# Reading an antibody interface on CheW, substitution by substitution

The antibody Fv studied here covers a surface of strands and neighboring helical turns, where hydrophobic side chains lie among acidic groups and exposed backbone. That surface belongs to the chemotaxis protein CheW from an Alphaproteobacteria bacterium. All structures and effects on binding are computed estimates, and none has been tested by experiment.

Target sequence: MTTNQASDLFDKGGSENLYLTVKVGDQPFGIPVLRVHDVSMAQKVTSVPLAPPEIVGALNLRGRIVTVIDVARKLKLANATTSENKNAMFVVIEYENELYSLKVDSVGEVISPDPQSFESNPSNMEQGWREVSFGICRLEGELLVLINLERFFGGAIQVDTIS

Starting Fv: VH: QVQLQESGPGLVKPSETLSLTCTVSGGSISGYYWSWVRQPPGKGLEWIGYISYSGSTNYNPSLKSRLTISVDMSKSQFSLTLSSATAADTAVYYCARGGPYSSRSYFYYWGQGTLVTVSS VL: DIVMTQSPLSLPVTPGEPASISCRSSQSDGVEYLFLFLAWYLQKPGQSPQLLIYLASNRFSGVPDRFSGSGSGTDFTLKISRVEAEDVGVYYCMQSLQLPPTFGQGTRLEIK

Modelled complex:
């Protein structure tokens, strides 16, 4: 990843924290843009035997094996009926030199929230969200949960068996 | 529904200041980046600049020395002035808005455009 | 400034047939992120531009599914699977990765 050069490109005219917005269920989440490699419609994947429930499978993306993770199942949402969402999307991210595809319900656009809108996780936040977040942004009646990729893969995630 | 409407003189004399206002209705100015885009007759689109909800501006370098964009929160309006007008500034002028908190957004909403002719 | 080059510039199409428009960026720095800031617009005769596609491949709300976008790196494509009379107008790609945002020169789609 060319993060230093990409960061300089995005920092023209001031510092920006850029997030790609996605939805999981009705909840908006933000994914750090510098970690995003691809966005596409969900597609068929190869099953992975004995994988944890949150693992949908694997796919070959331009010669690299990419593990596909169902974000709703990872966050332990009670009604994880992802097979019903015809508009599901894959967001490919890089973590520790590996690619992972995050299956989400929809993808919004890239935003740069006002730094003053950043807050720590509220005490009444869903436990699964809190475990993968470093905070929230409060945006015009919506709460955007900011995904911490280290927590997403390091904490309650059972993806180590795939690498 | 957010609606944008451009207004201002349709004829400007060379060397004078081109001045336009965009009136925003059906929504708030807060949280958005507000852009001006122009289109010379029969030609393509050129981004002019934006003003953010926080008052920050960014101008196309080709116009920066002559350009001012401002906002009047009490009237839900933002304005464009372009000094020292020339015939090259003849164009349809659009105001446009993207998504919230997105300085590099796509333009979801456009005004209907207003033609400004620079001619003696 | 980043140059966005469209091809073709004029595109006569028979109704019901497919259409394809390409857009190429002169951008080299940060090109792996360009798809996050690549949009397509349609300007129908006498109208303002309207957003069709964002994130290179995502249809904007209300856009018919006969429109699709694809691409990565510097090369992007807009496709219309079956052209209808209402699709007549000028199509523009736009990059907003590097300021100032820039548009392609436009592709005029006309019914034969």

Numbering runs sequentially along each chain. At the outset, heavy CDR-H3 lies against target residues E109 to S112, while light CDR-L1 covers target F10 and the stretch from L34 to V39. Each variant is compared with the template, the best design up to that point.

## 1. Heavy Y53->F

What happens when Y53->F removes a hydroxyl from heavy CDR-H2? The variant scores below the template. Tyrosine rests against target D114, whereas phenylalanine only grazes it, and heavy R104 loses its hydrogen bond to the backbone of target F10. A wholly nonpolar ring may be a poor neighbor for aspartate, though the contacts leave the cause uncertain.

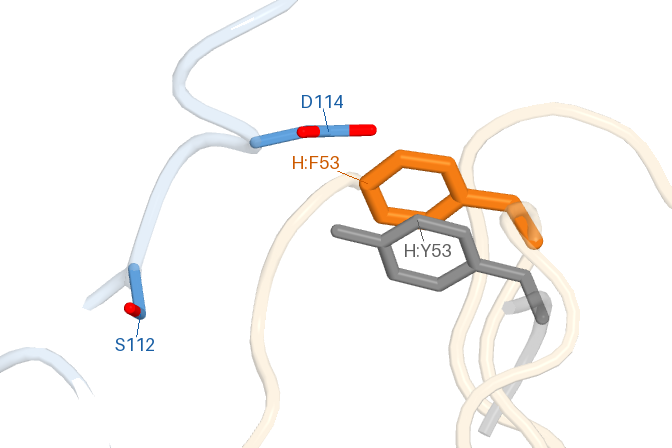
Heavy Y53->F near target S112 and D114, with the old side chain gray, the new one orange and target residues blue. Throughout, dashed lines are the polar contacts of just the one model drawn; some don't hold up in repeat predictions, and the text doesn't count them.

## 2. Heavy Y53->N / light Y33->D

Can small polar residues replace both tyrosines, as in heavy Y53->N / light Y33->D? This pair is far inferior by the score, and no reliable pose emerges. In the template, light Y33 of CDR-L1 lies against target A6, F10 and L34 and hydrogen-bonds to the L34 backbone. A carboxylate plausibly suits that greasy patch badly, but the heavy substitution may also contribute.

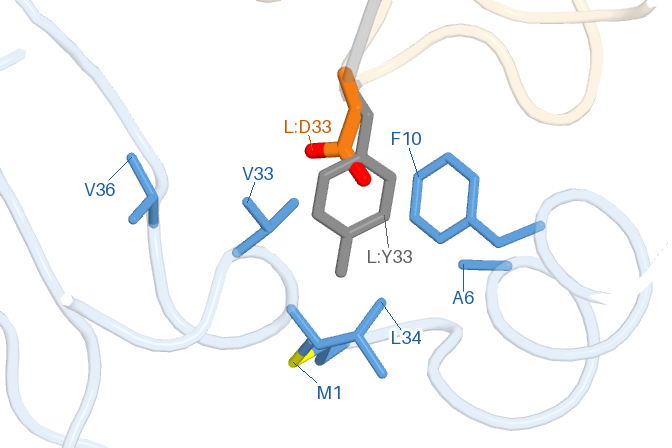
Light Y33->D, laid onto the earlier pose, near target A6, F10 and L34.

## 3. Light Y33->L / L97->F

How does light Y33->L / L97->F fare, with both sites nonpolar? It scores about level with the template, which stays. Light L33 only brushes target V33, L34 and V36, and light F97 in CDR-L3 leans on target L9 where leucine met F10. Light Y54, L55 and N58 gain contacts at target V107 and G108, while heavy R104 loses its backbone hydrogen bond. Gains and losses may cancel.

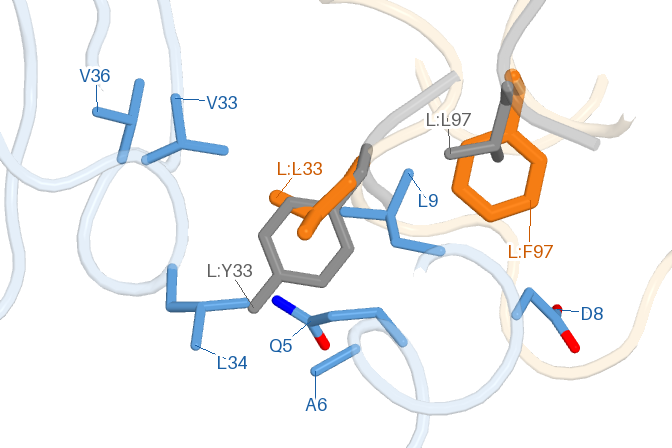
Light Y33->L / L97->F near target L9, V33, L34 and V36.

## 4. Heavy Y32->R / R104->V

What follows from heavy Y32->R / R104->V, which removes an arginine from CDR-H3 and adds one to CDR-H1? The result scores far below the template, with no dependable placement. Heavy Y32 has no steady contact, but heavy R104 lies on target F10, bonds to its backbone and forms a salt bridge with target E16. Valine lacks both the reach and the charge, a possible explanation that this pair cannot isolate.

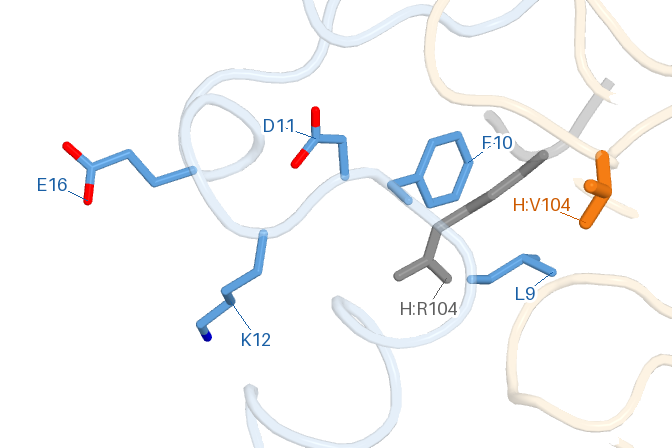
Heavy R104->V near target L9, F10 and E16.

## 5. Light L36->E

Does CDR-L1 accept a charge through light L36->E? The variant is far inferior by the score and cannot be placed with confidence. The leucine sits against target V36, among other nonpolar side chains. Glutamate would probably have to shed water there without finding a compensating partner.

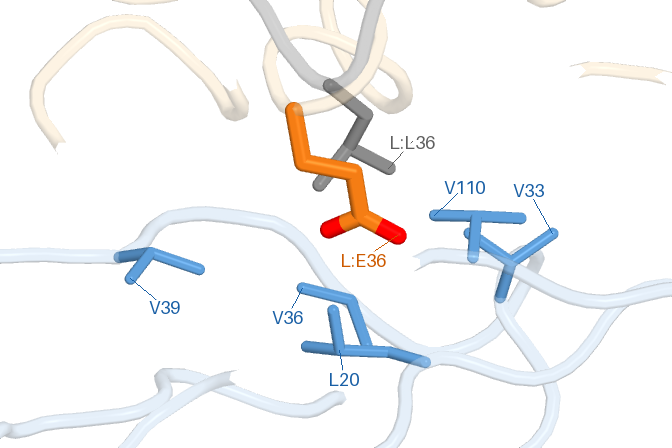
Light L36->E near target V33, V36 and V110.

## 6. Heavy S105->T / light Y33->F / light P101->A

What comes of combining heavy S105->T / light Y33->F / light P101->A? The variant scores above the template and takes its place. Heavy T105 keeps serine's hydrogen bond to target E109. Light F33 gives up the bond to the target L34 backbone but nestles against target F10, V33 and L34, suggesting that the ring matters more than the hydroxyl.

Light position 101 has no steady contact either way, and light Y54 loses its bond to the target V107 backbone. No single substitution can claim the gain.

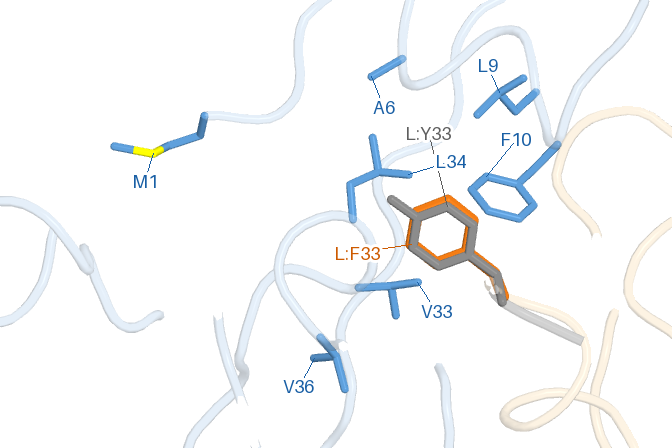
Light Y33->F near target F10, V33 and L34.

## 7. Heavy S28->F / light L97->V

Suppose one side chain grows and another shrinks, in heavy S28->F / light L97->V? The pair scores far below the template. Heavy S28 in CDR-H1 skims target E140, and phenylalanine finds no lasting contact. Light V97 only just reaches target L9 and F10, where leucine sat firmly on F10. Looser packing may contribute, though the two effects cannot be separated.

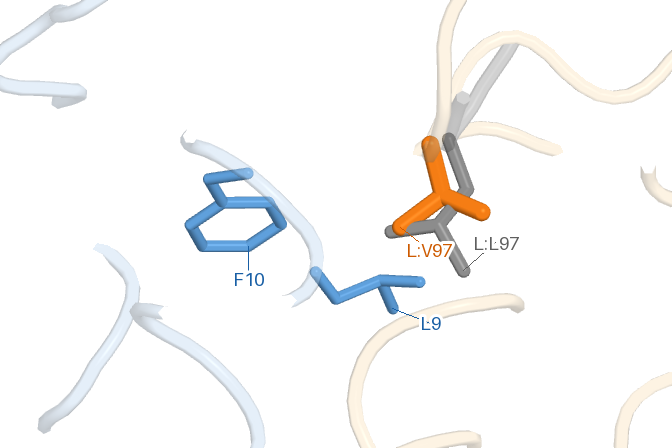
Light L97->V near target L9 and F10.

## 8. Heavy Y101->L / S102->Y

Can the CDR-H3 aromatic ring move one position along, through heavy Y101->L / S102->Y? By the score this is far inferior, and the pose becomes uncertain. In the template, heavy Y101 pairs backbone to backbone with target S112 and rests on L139, while heavy S102 bonds to the target V110 backbone. Leucine may fit less well, or the new tyrosine may crowd this close approach.

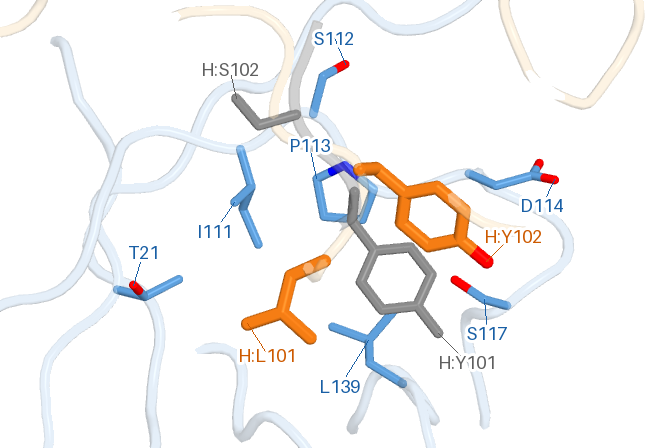
Heavy Y101->L / S102->Y near target I111, S112 and L139.

## 9. Heavy Y53->K / light L99->F

Where does heavy Y53->K / light L99->F leave the design? It is superior by the score and becomes the template. Heavy K53 gives up tyrosine's packing and hydrogen bond with target D114, and light position 99 in CDR-L3 has no steady contact before or after.

Elsewhere, light Y54 and N58 gain bonds to the backbone of target G108 and V107, respectively. Heavy S102 and T105 lose their hydrogen bonds, and light L36 leaves target V36. Lysine may suit the acidic surroundings, but the contacts do not explain the gain.

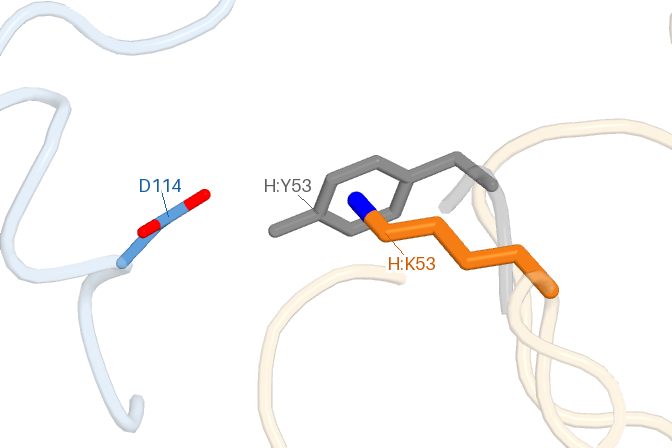
Heavy Y53->K near target D114.

## 10. Heavy Y101->N / light L36->V

What if two side chains are shortened, with heavy Y101->N / light L36->V? The variant falls far below the template in score and has no trustworthy pose. In the template, heavy Y101 lies on target I111 and L139 and bonds to the backbone of S112 and E140. Light L36 now rests on target V33 and V110. Either replacement could strip away useful nonpolar packing.

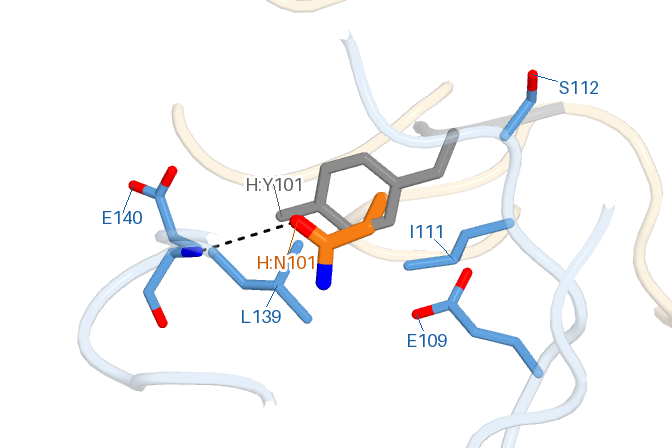
Heavy Y101->N near target I111, S112, L139 and E140.

## 11. Heavy Y106->P

What does a proline do in CDR-H3, introduced by heavy Y106->P? It scores above the template and is carried forward. Neither residue steadily touches the target at this stage, and heavy R104 even loses its salt bridge to target E16. Proline restricts the backbone and may favor the bound loop shape, an inference that the contacts cannot confirm.

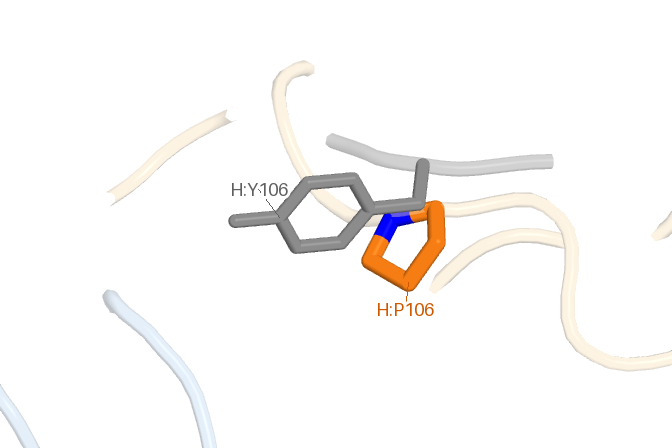
Heavy Y106->P, with no target residue close enough to be drawn.

## 12. Light L97->T

With light L97->T, can this CDR-L3 site turn polar? The variant is far inferior by the score, and its placement is unreliable. Leucine by now only grazes target L9, so lost contact explains little. It may instead support the neighboring loops or shelter the nonpolar patch.

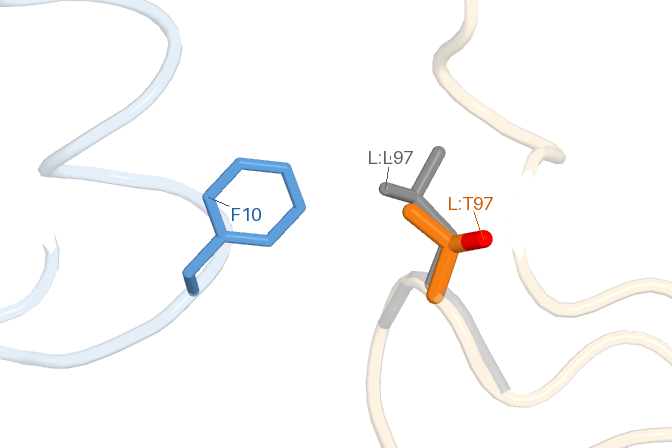
Light L97->T, laid onto the earlier pose, near target F10.

## 13. Heavy G99->N / light G30->A / light L55->F

How do the larger side chains of heavy G99->N / light G30->A / light L55->F perform? Together they score far below the template. Heavy N99 bonds to target E109 and the V110 backbone, where glycine hardly touched E109. Light A30 newly reaches target L9, and light F55 extends leucine's contact with target L20 and V107 across G108 to V110.

Light L36, however, loses its hold on target V110. Crowding or the loss of flexible glycines might outweigh the added contacts, which alone do not explain the result.

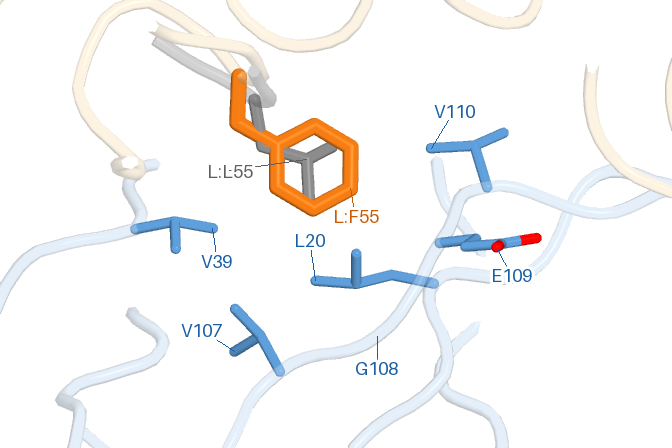
Light L55->F near target L20 and V107 to V110.

## 14. Light L97->G

What if light L97->G removes the side chain altogether? This is inferior by the score, though less severely than threonine. Glycine remains in faint contact with target L9 and F10, where leucine skimmed L9. The milder penalty suggests that lost bulk is only part of the story.

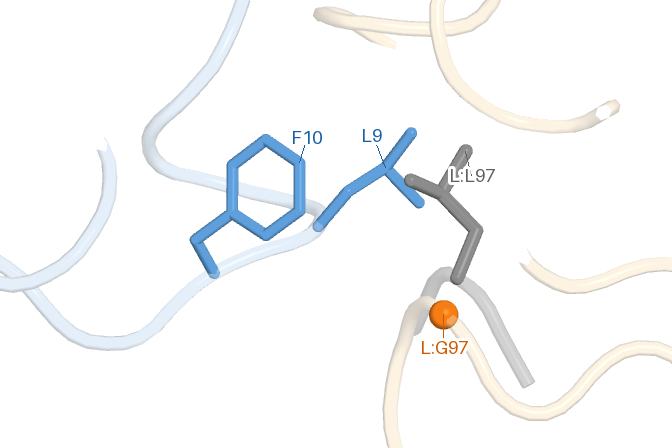
Light L97->G near target L9 and F10.

## 15. Light L97->S

And how does a small hydroxyl behave, in light L97->S? The variant scores far below the template, without a credible pose. Serine and threonine both fare worse than glycine in replacing the leucine beside target L9. A polar group here may therefore cost more than an empty space.

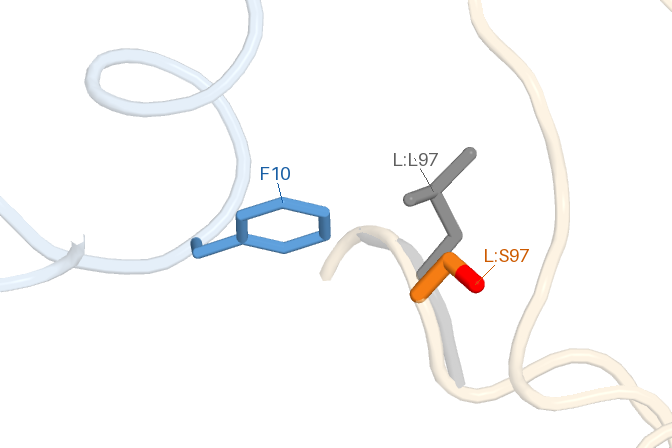
Light L97->S, laid onto the earlier pose, near target F10.

## What CheW asks of a binder

The best design is variant 11, which scores far above the start and has a confidently predicted interface. It carries heavy Y53->K / S105->T / Y106->P and light Y33->F / L99->F / P101->A.

Final Fv: VH: QVQLQESGPGLVKPSETLSLTCTVSGGSISGYYWSWVRQPPGKGLEWIGYISKSGSTNYNPSLKSRLTISVDMSKSQFSLTLSSATAADTAVYYCARGGPYSSRTPFYYWGQGTLVTVSS VL: DIVMTQSPLSLPVTPGEPASISCRSSQSDGVEFLFLFLAWYLQKPGQSPQLLIYLASNRFSGVPDRFSGSGSGTDFTLKISRVEAEDVGVYYCMQSLQFPATFGQGTRLEIK

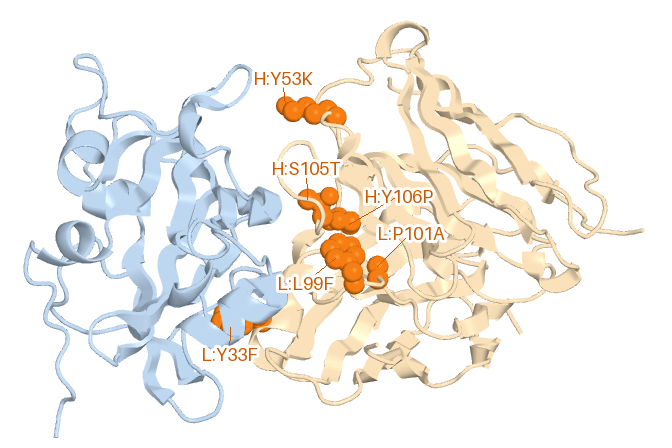
The final complex, with the target pale blue, the binder pale orange and side chains that differ from the start as orange spheres.

The predictions favor a hydrophobic CDR-L1: light F33 on target F10 and L34, light F35 along target V36 to V39, and light L36 and F37 on target V110. Light L55 covers target L20 and V107, while polar light Y54, S57 and N58 bond to exposed target backbone.

In CDR-H3, the models favor an aromatic heavy Y101 over target I111 and L139, with its backbone paired to target S112. Small heavy S102 sits on target I111, long heavy R104 reaches target L9, and heavy Y108 offers a hydrogen bond to target E109. Proline is preferred to tyrosine at heavy 106, despite making no steady contact.

The predictions argue against glutamate at light 36 and against small or polar residues at light 97. With less certainty, because other substitutions came along, they also disfavor aspartate at light 33, replacing heavy Y101 or R104, and adding bulk beside target V107 to V110. Extra contacts alone do not ensure stronger predicted binding.